Designing a minibinder against an Ideonella alba SRPBCC protein

How does a small helical protein grip a surface where greasy side chains lie among charged groups and exposed backbone? It must cover nonpolar atoms without stranding polar ones away from water. That is the problem posed by this site on an SRPBCC domain-containing protein from Ideonella alba. Every structure and binding effect described here is computed, and none has been measured.

Target sequence: MLQDRTLSTSRTLPHSPAAVYNAFASASVLAAWWGPAGFSNTFEIFEFRPGGQWKFVMHSADGKDYANESVFAALEPAAKVVIEHVAHPHYTLTVTLKPAEQGTHLTWEQTFKDSKTAQGLRPIVEPANEQNLDRLAQALAKNEGAV

Starting binder, 91 residues: GLSPAERRRQILRILEDLDVGFHATDDYLDSDIEITPKLLAFMHIQLKNLYEYLSAVLAEVRAAGDKKLAKMAKKAMKMTKKLIKKVKAKM

Folding the sequences together gives this model.
Amino acid sequence: MLQDRTLSTSRTLPHSPAAVYNAFASASVLAAWWGPAGFSNTFEIFEFRPGGQWKFVMHSADGKDYANESVFAALEPAAKVVIEHVAHPHYTLTVTLKPAEQGTHLTWEQTFKDSKTAQGLRPIVEPANEQNLDRLAQALAKNEGAV
Amino acid sequence: GLSPAERRRQILRILEDLDVGFHATDDYLDSDIEITPKLLAFMHIQLKNLYEYLSAVLAEVRAAGDKKLAKMAKKAMKMTKKLIKKVKAKM
Repeated sequence: MLQDRTLSTSRTLPHSPAAVYNAFASASVLAAWWGPAGFSNTFEIFEFRPGGQWKFVMHSADGKDYANESVFAALEPAAKVVIEHVAHPHYTLTVTLKPAEQGTHLTWEQTFKDSKTAQGLRPIVEPANEQNLDRLAQALAKNEGAV
Repeated sequence: GLSPAERRRQILRILEDLDVGFHATDDYLDSDIEITPKLLAFMHIQLKNLYEYLSAVLAEVRAAGDKKLAKMAKKAMKMTKKLIKKVKAKM
């Protein structure tokens, strides 16, 4: 079922839901934090609107490049970002932002086409998602200090 | 930033999940599900990145004197290396 195909994690971030959402909405901010540790990004197309195209190249620390094609399948300001990764492997990432006493409770749910793929990639993808959320937290802290 | 206790819990969660999940990766690679050349390349690079990440984790937990997490990190690195070889053999 859906749970078998979904890899999920969560964080409480000490920033408002609008601030967290804006870290996705800004091309320069998103490019700085997207991906696991050691990756950087060059955006080719960034249409941050429902159905908009997101096409970019991820650069690994060892100098290799990986094309990524995604669609912003749904956007709800300060509340939800849904990204459909259309390259291999196909997945839908659903990010949900809910107000919390200390900022935002972020849920990160990555759903694959089938359970064997999700479970087979889990040891690779789960640590990468934690690294990615560490980078989000760092980007949010940096942007609050940059006045 | 994470407190030292929060960081330790984060590392423990990651290593526990890897200990459970490496068999699923091995089974996936041995399955009759078609794994395209692009997906194999993705897996290869992500496993190499995981190995480098785990090497950094091992250094961190050794500096903290955490023998349990160090043993878990070493086990995870051995399994990651085995999977890298397996993916490379399919490429």

At the outset, binder helix 1 lies along the target helix carrying K116, G120 and P123, while binder helix 2 reaches target Y66, P89 and I124. Each round mutates the working design, the best so far, and is judged against it.

Round 1. After Q10H, the binder is predicted to hold the target about as tightly as the working design does. Neither side chain makes steady target contact from this spot on helix 1, which probably explains the indifference. Binder I45 picks up target F39 elsewhere, to no evident benefit, and Q10 stays.

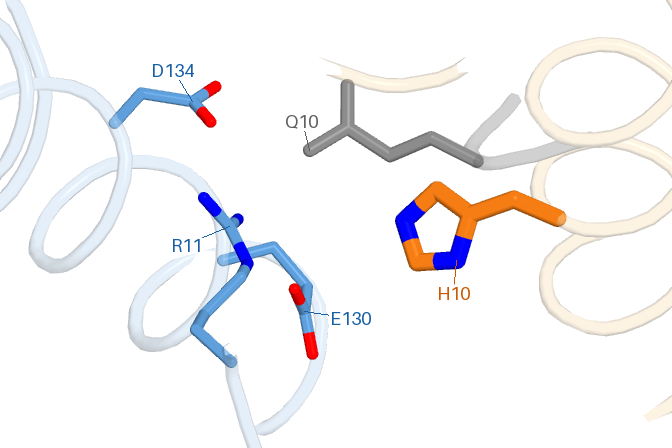
Binder Q10H with target R11, E130 and D134, showing the old side chain in gray, the new one in orange and target residues in blue. Each close-up shows one of several predicted models, with close polar atoms joined by dashes; the text goes by what most predictions agree on, which may be fewer bonds.

Round 2. Y28N/L39N is probably a far worse binder. Y28 on helix 1 rests against target K116, T117 and G120, and L39 on helix 2 against target P89. With small polar amides in both places, no reliable bound arrangement emerges. Lost nonpolar surface is a plausible cause, though neither mutation can be blamed alone. Both are dropped.

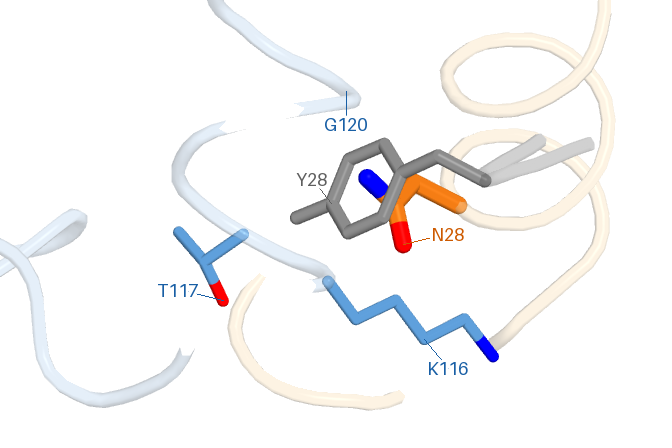
Binder Y28N with target K116, T117 and G120.

Round 3. Modelling A24N gives essentially unaltered binding. Alanine and asparagine both lean on target Q119 from helix 1, so there seems to be room for a polar group here. Binder I45 again gains target F39, but the working design stands.

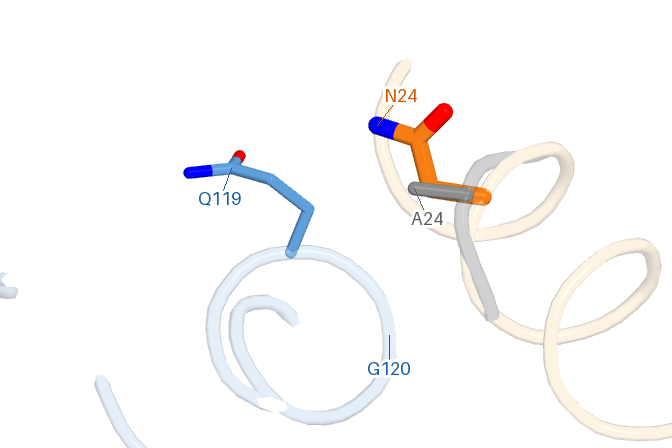
Binder A24N with target Q119 and G120.

Round 4. With D17H, the expected grip on the target is about the same. D17 on helix 1 sits close to another negative charge, target E126, whereas histidine only grazes that residue. Removing the repulsion may achieve little because water already screens it. D17 is retained.

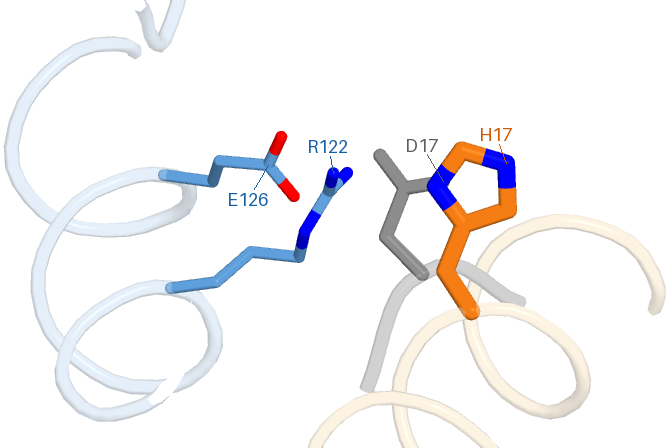
Binder D17H with target R122 and E126.

Round 5. T25Y probably makes a far worse binder. T25 on helix 1 nestles against target G120 and hydrogen-bonds to its backbone, while the tyrosine variant has no convincing placement on the target. Glycine lets a neighbouring helix come very close, and a long, rigid ring may not fit the gap. The mutation is discarded.

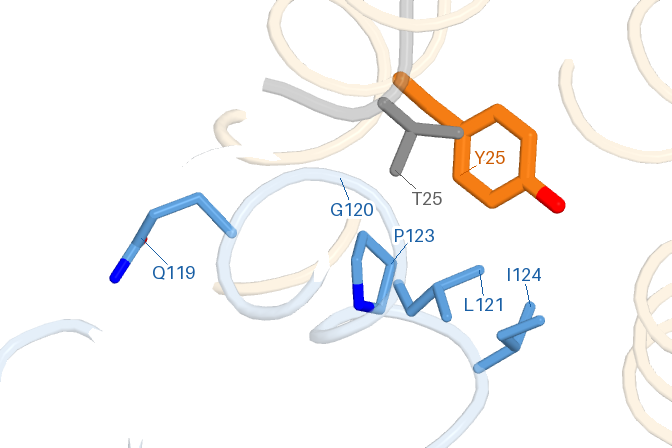
Binder T25Y with target Q119, G120, L121, P123 and I124.

Round 6. For F42L, the prediction is improved binding. On helix 2, the phenylalanine lies against target P89, whereas leucine reaches target F39 and I124. Binder K38 and A41 gain target Y66, and I45 gains target F39. Meanwhile, binder L18 leaves target P123, and D17 moves away from target E126. The smaller side chain seems to let the helix settle differently into the nonpolar patch. F42L joins the working design.

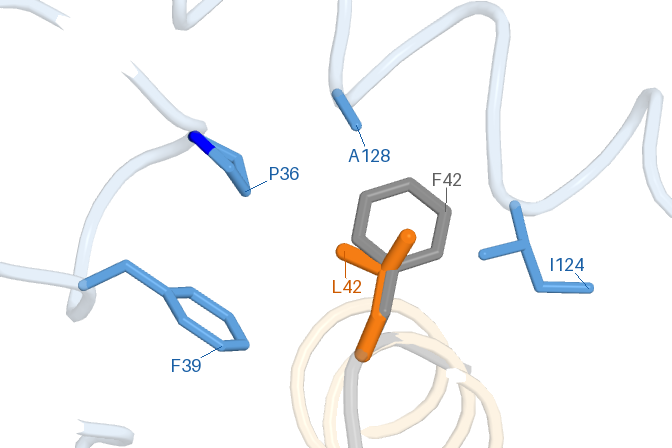
Binder F42L with target P36, F39, I124 and A128, the old binder overlaid on the new pose.

Round 7. After Y28I/A41T, the binder is expected to hold on far more loosely. In the working design, Y28 covers target T117, G120 and L121, and A41 on helix 2 meets target Y66. The variant finds no dependable pose. Isoleucine may lack the ring's reach, or threonine may crowd Y66, and this pair cannot separate the two possibilities. Neither is kept.

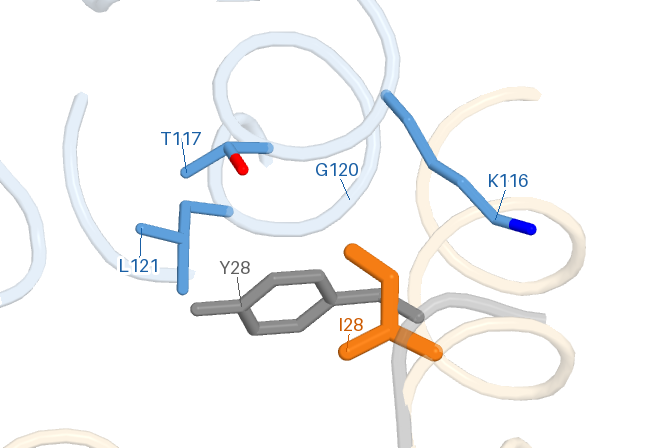
Binder Y28I with target K116, T117, G120 and L121, the variant overlaid on the earlier design's pose.

Round 8. T25L is probably a neutral change. Leucine gives up the hydrogen bond to the backbone of target G120 but presses against G120, P123 and I124, while binder M43 loses target L121. Added packing may offset these losses. It also suggests that tyrosine's difficulty in round 5 lies in its size or shape more than in the missing bond. T25 remains.

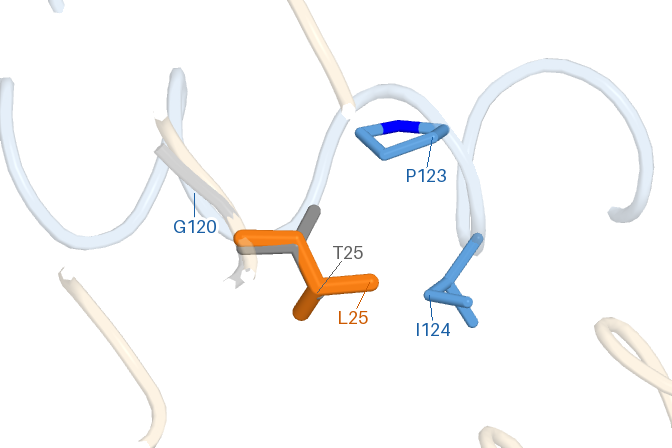
Binder T25L with target G120, P123 and I124.

Round 9. The calculation for L39F shows much the same binding. The ring keeps leucine's contacts with target P89 and L121 and adds target H88. Binder L18 regains target P123, but L42 and I45 shift toward target Y66, losing target I124 and F39 respectively, and A41 loses Y66. This looks like an even trade, and L39 stays.

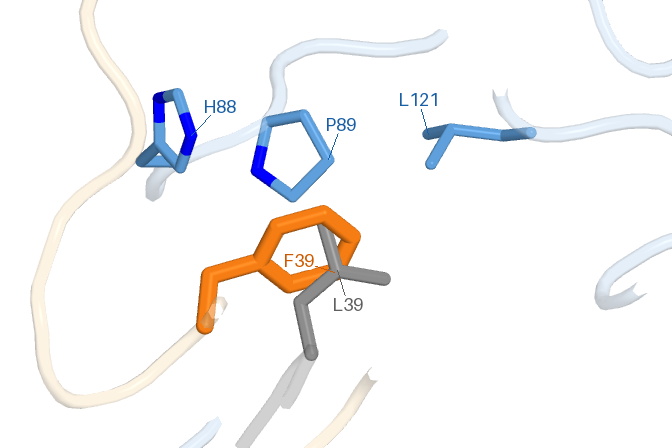
Binder L39F with target H88, P89 and L121.

Round 10. With D27T, the predicted hold is far weaker. D27 on helix 1 only brushes target K116, yet the threonine variant has no well-defined binding position. So light a contact does not explain the result. Attraction to the lysine could matter, as could threonine's poor fit in helices. D27 is retained.

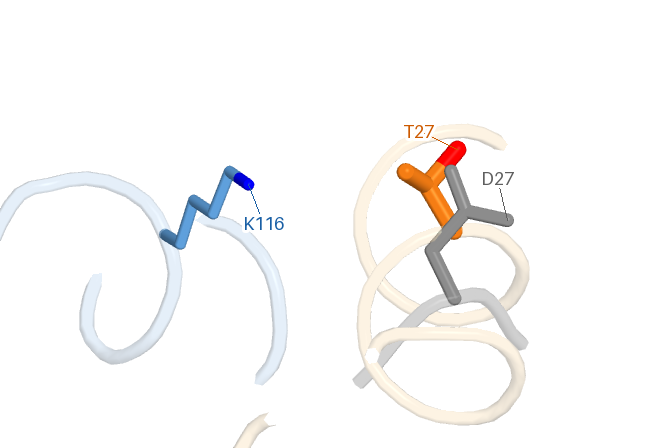
Binder D27T with target K116.

Round 11. P37A probably leaves binding as it is. Proline and alanine each skim target Y66 from the start of helix 2, suggesting that the interface depends little on the proline ring. The working design is unchanged.

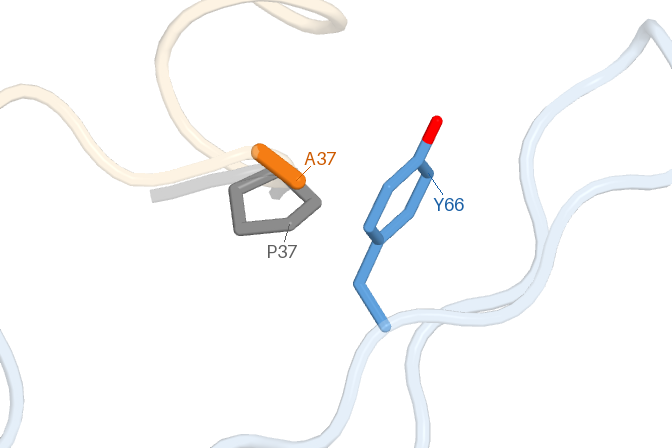
Binder P37A with target Y66.

Round 12. Modelling L39I/L47F points to impaired binding. Both mutations lie on helix 2. Isoleucine keeps target P89 but exchanges target L121 for H88, while position 47 touches target I124 before and after. Losing L121 may be costly, or the new ring may fit awkwardly, but neither effect is isolated. Both leucines stay.

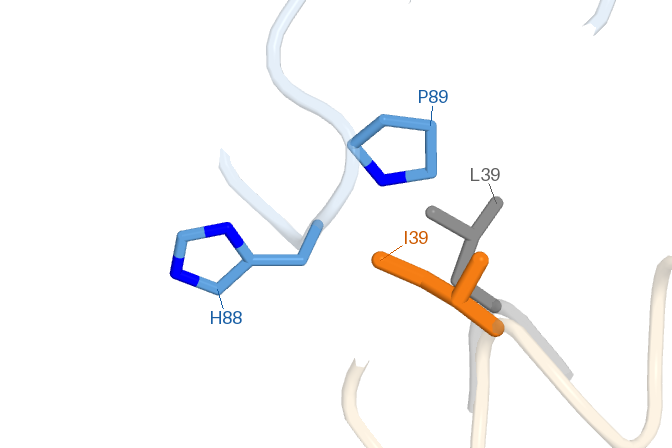
Binder L39I with target H88 and P89, the old binder overlaid on the new pose.

Round 13. After D27N/Y28A, the binder is predicted to hold the target far more loosely. The pair removes the charge near target K116 and the ring covering target T117, G120 and L121, and no credible complex results. Each position has featured in an earlier large loss, so either could be responsible. Neither mutation is carried forward.

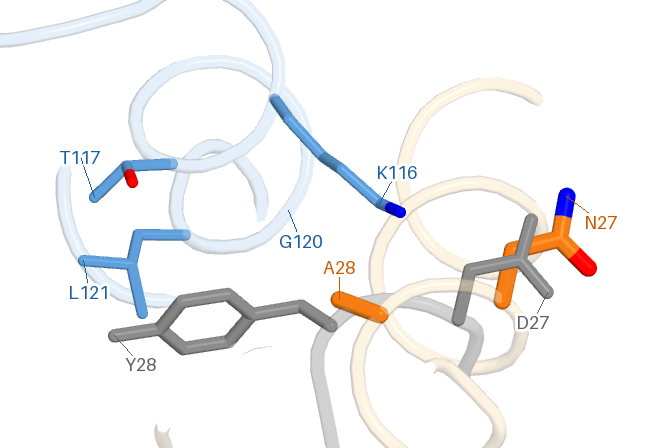
Binder Y28A and D27N with target K116, T117, G120 and L121.

Round 14. I33H is probably neither better nor worse as a binder. From the loop between helices 1 and 2, histidine preserves isoleucine's contact with target K116 and adds hydrogen bonds to target D114 and T117. These may merely replace bonds to water, leaving little net gain. I33 remains.

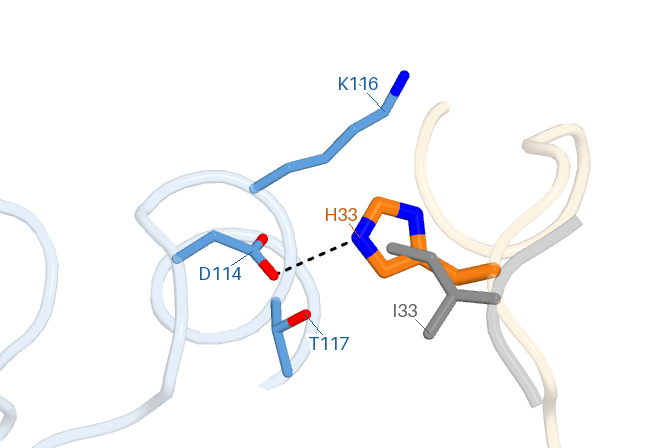
Binder I33H with target D114, K116 and T117.

Round 15. For A24N/Y53F, the computed result is improved binding. Position 24 still leans on target Q119. Y53 on helix 2, which initially touched target Q131, has no steady target contact by now, and neither does phenylalanine, so the contacts do not explain the gain. The neutral result for A24N hints at Y53F or the combination, but that test preceded F42L. Both mutations enter the working design.

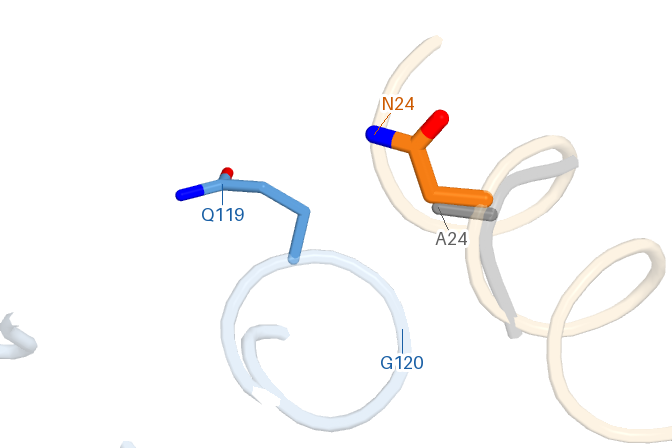
Binder A24N with target Q119 and G120.

Round 16. With N49R, the binder is expected to grip more tightly. Asparagine on helix 2 scarcely reaches target Q131. Arginine hydrogen-bonds to it, lies against target A37 and bonds to that residue's backbone. Binder I45 also gains target A61 and D62, while Q46 loses target A128. A long side chain with several hydrogen-bond donors seems well suited to bridging the target's loop and helix. N49R is kept.

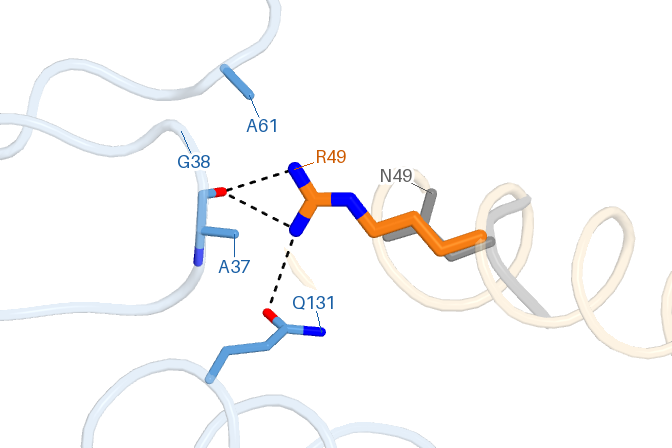
Binder N49R with target A37, G38, A61 and Q131.

The best design overall carries A24N/F42L/N49R/Y53F. It is predicted to bind far better than the starting design, with a confidently modelled interface.

Final binder: GLSPAERRRQILRILEDLDVGFHNTDDYLDSDIEITPKLLALMHIQLKRLYEFLSAVLAEVRAAGDKKLAKMAKKAMKMTKKLIKKVKAKM

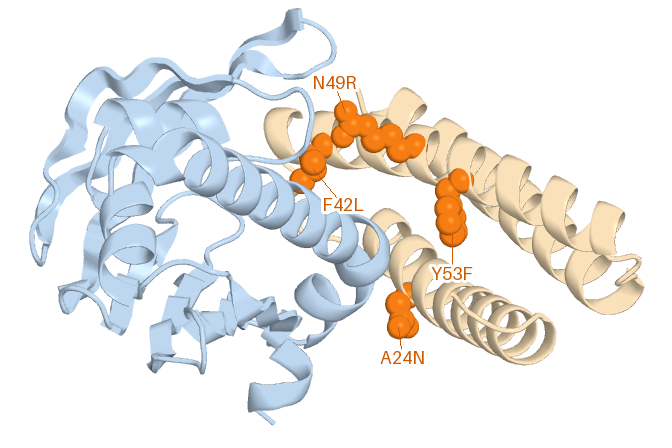
The whole final complex, with the target in pale blue, the binder in pale orange and side chains that differ from the start as orange spheres.

The predictions favor a nonpolar centre on binder helix 2, with L39 against target P89 and L121, M43 against L121 and I124, and I45 against target F39. Position 42 does better with leucine than phenylalanine, while position 39 accepts either. At the polar edge, they favor a long donor such as R49, spanning the target's A37 backbone and Q131, which binder Q46 also engages. N24 and F53 are favored as a pair, for reasons that remain unclear.

On helix 1, the predictions favor threonine or leucine at 25 against target G120, and argue against tyrosine there. They also support keeping D27 and the Y28 ring, although Y28 is only ever changed alongside another residue. Avoid threonine at 27, be wary of L39I/L47F, and expect little from the substitutions tried at binder positions 10, 17, 33 and 37, even where they add hydrogen bonds or remove a repulsion.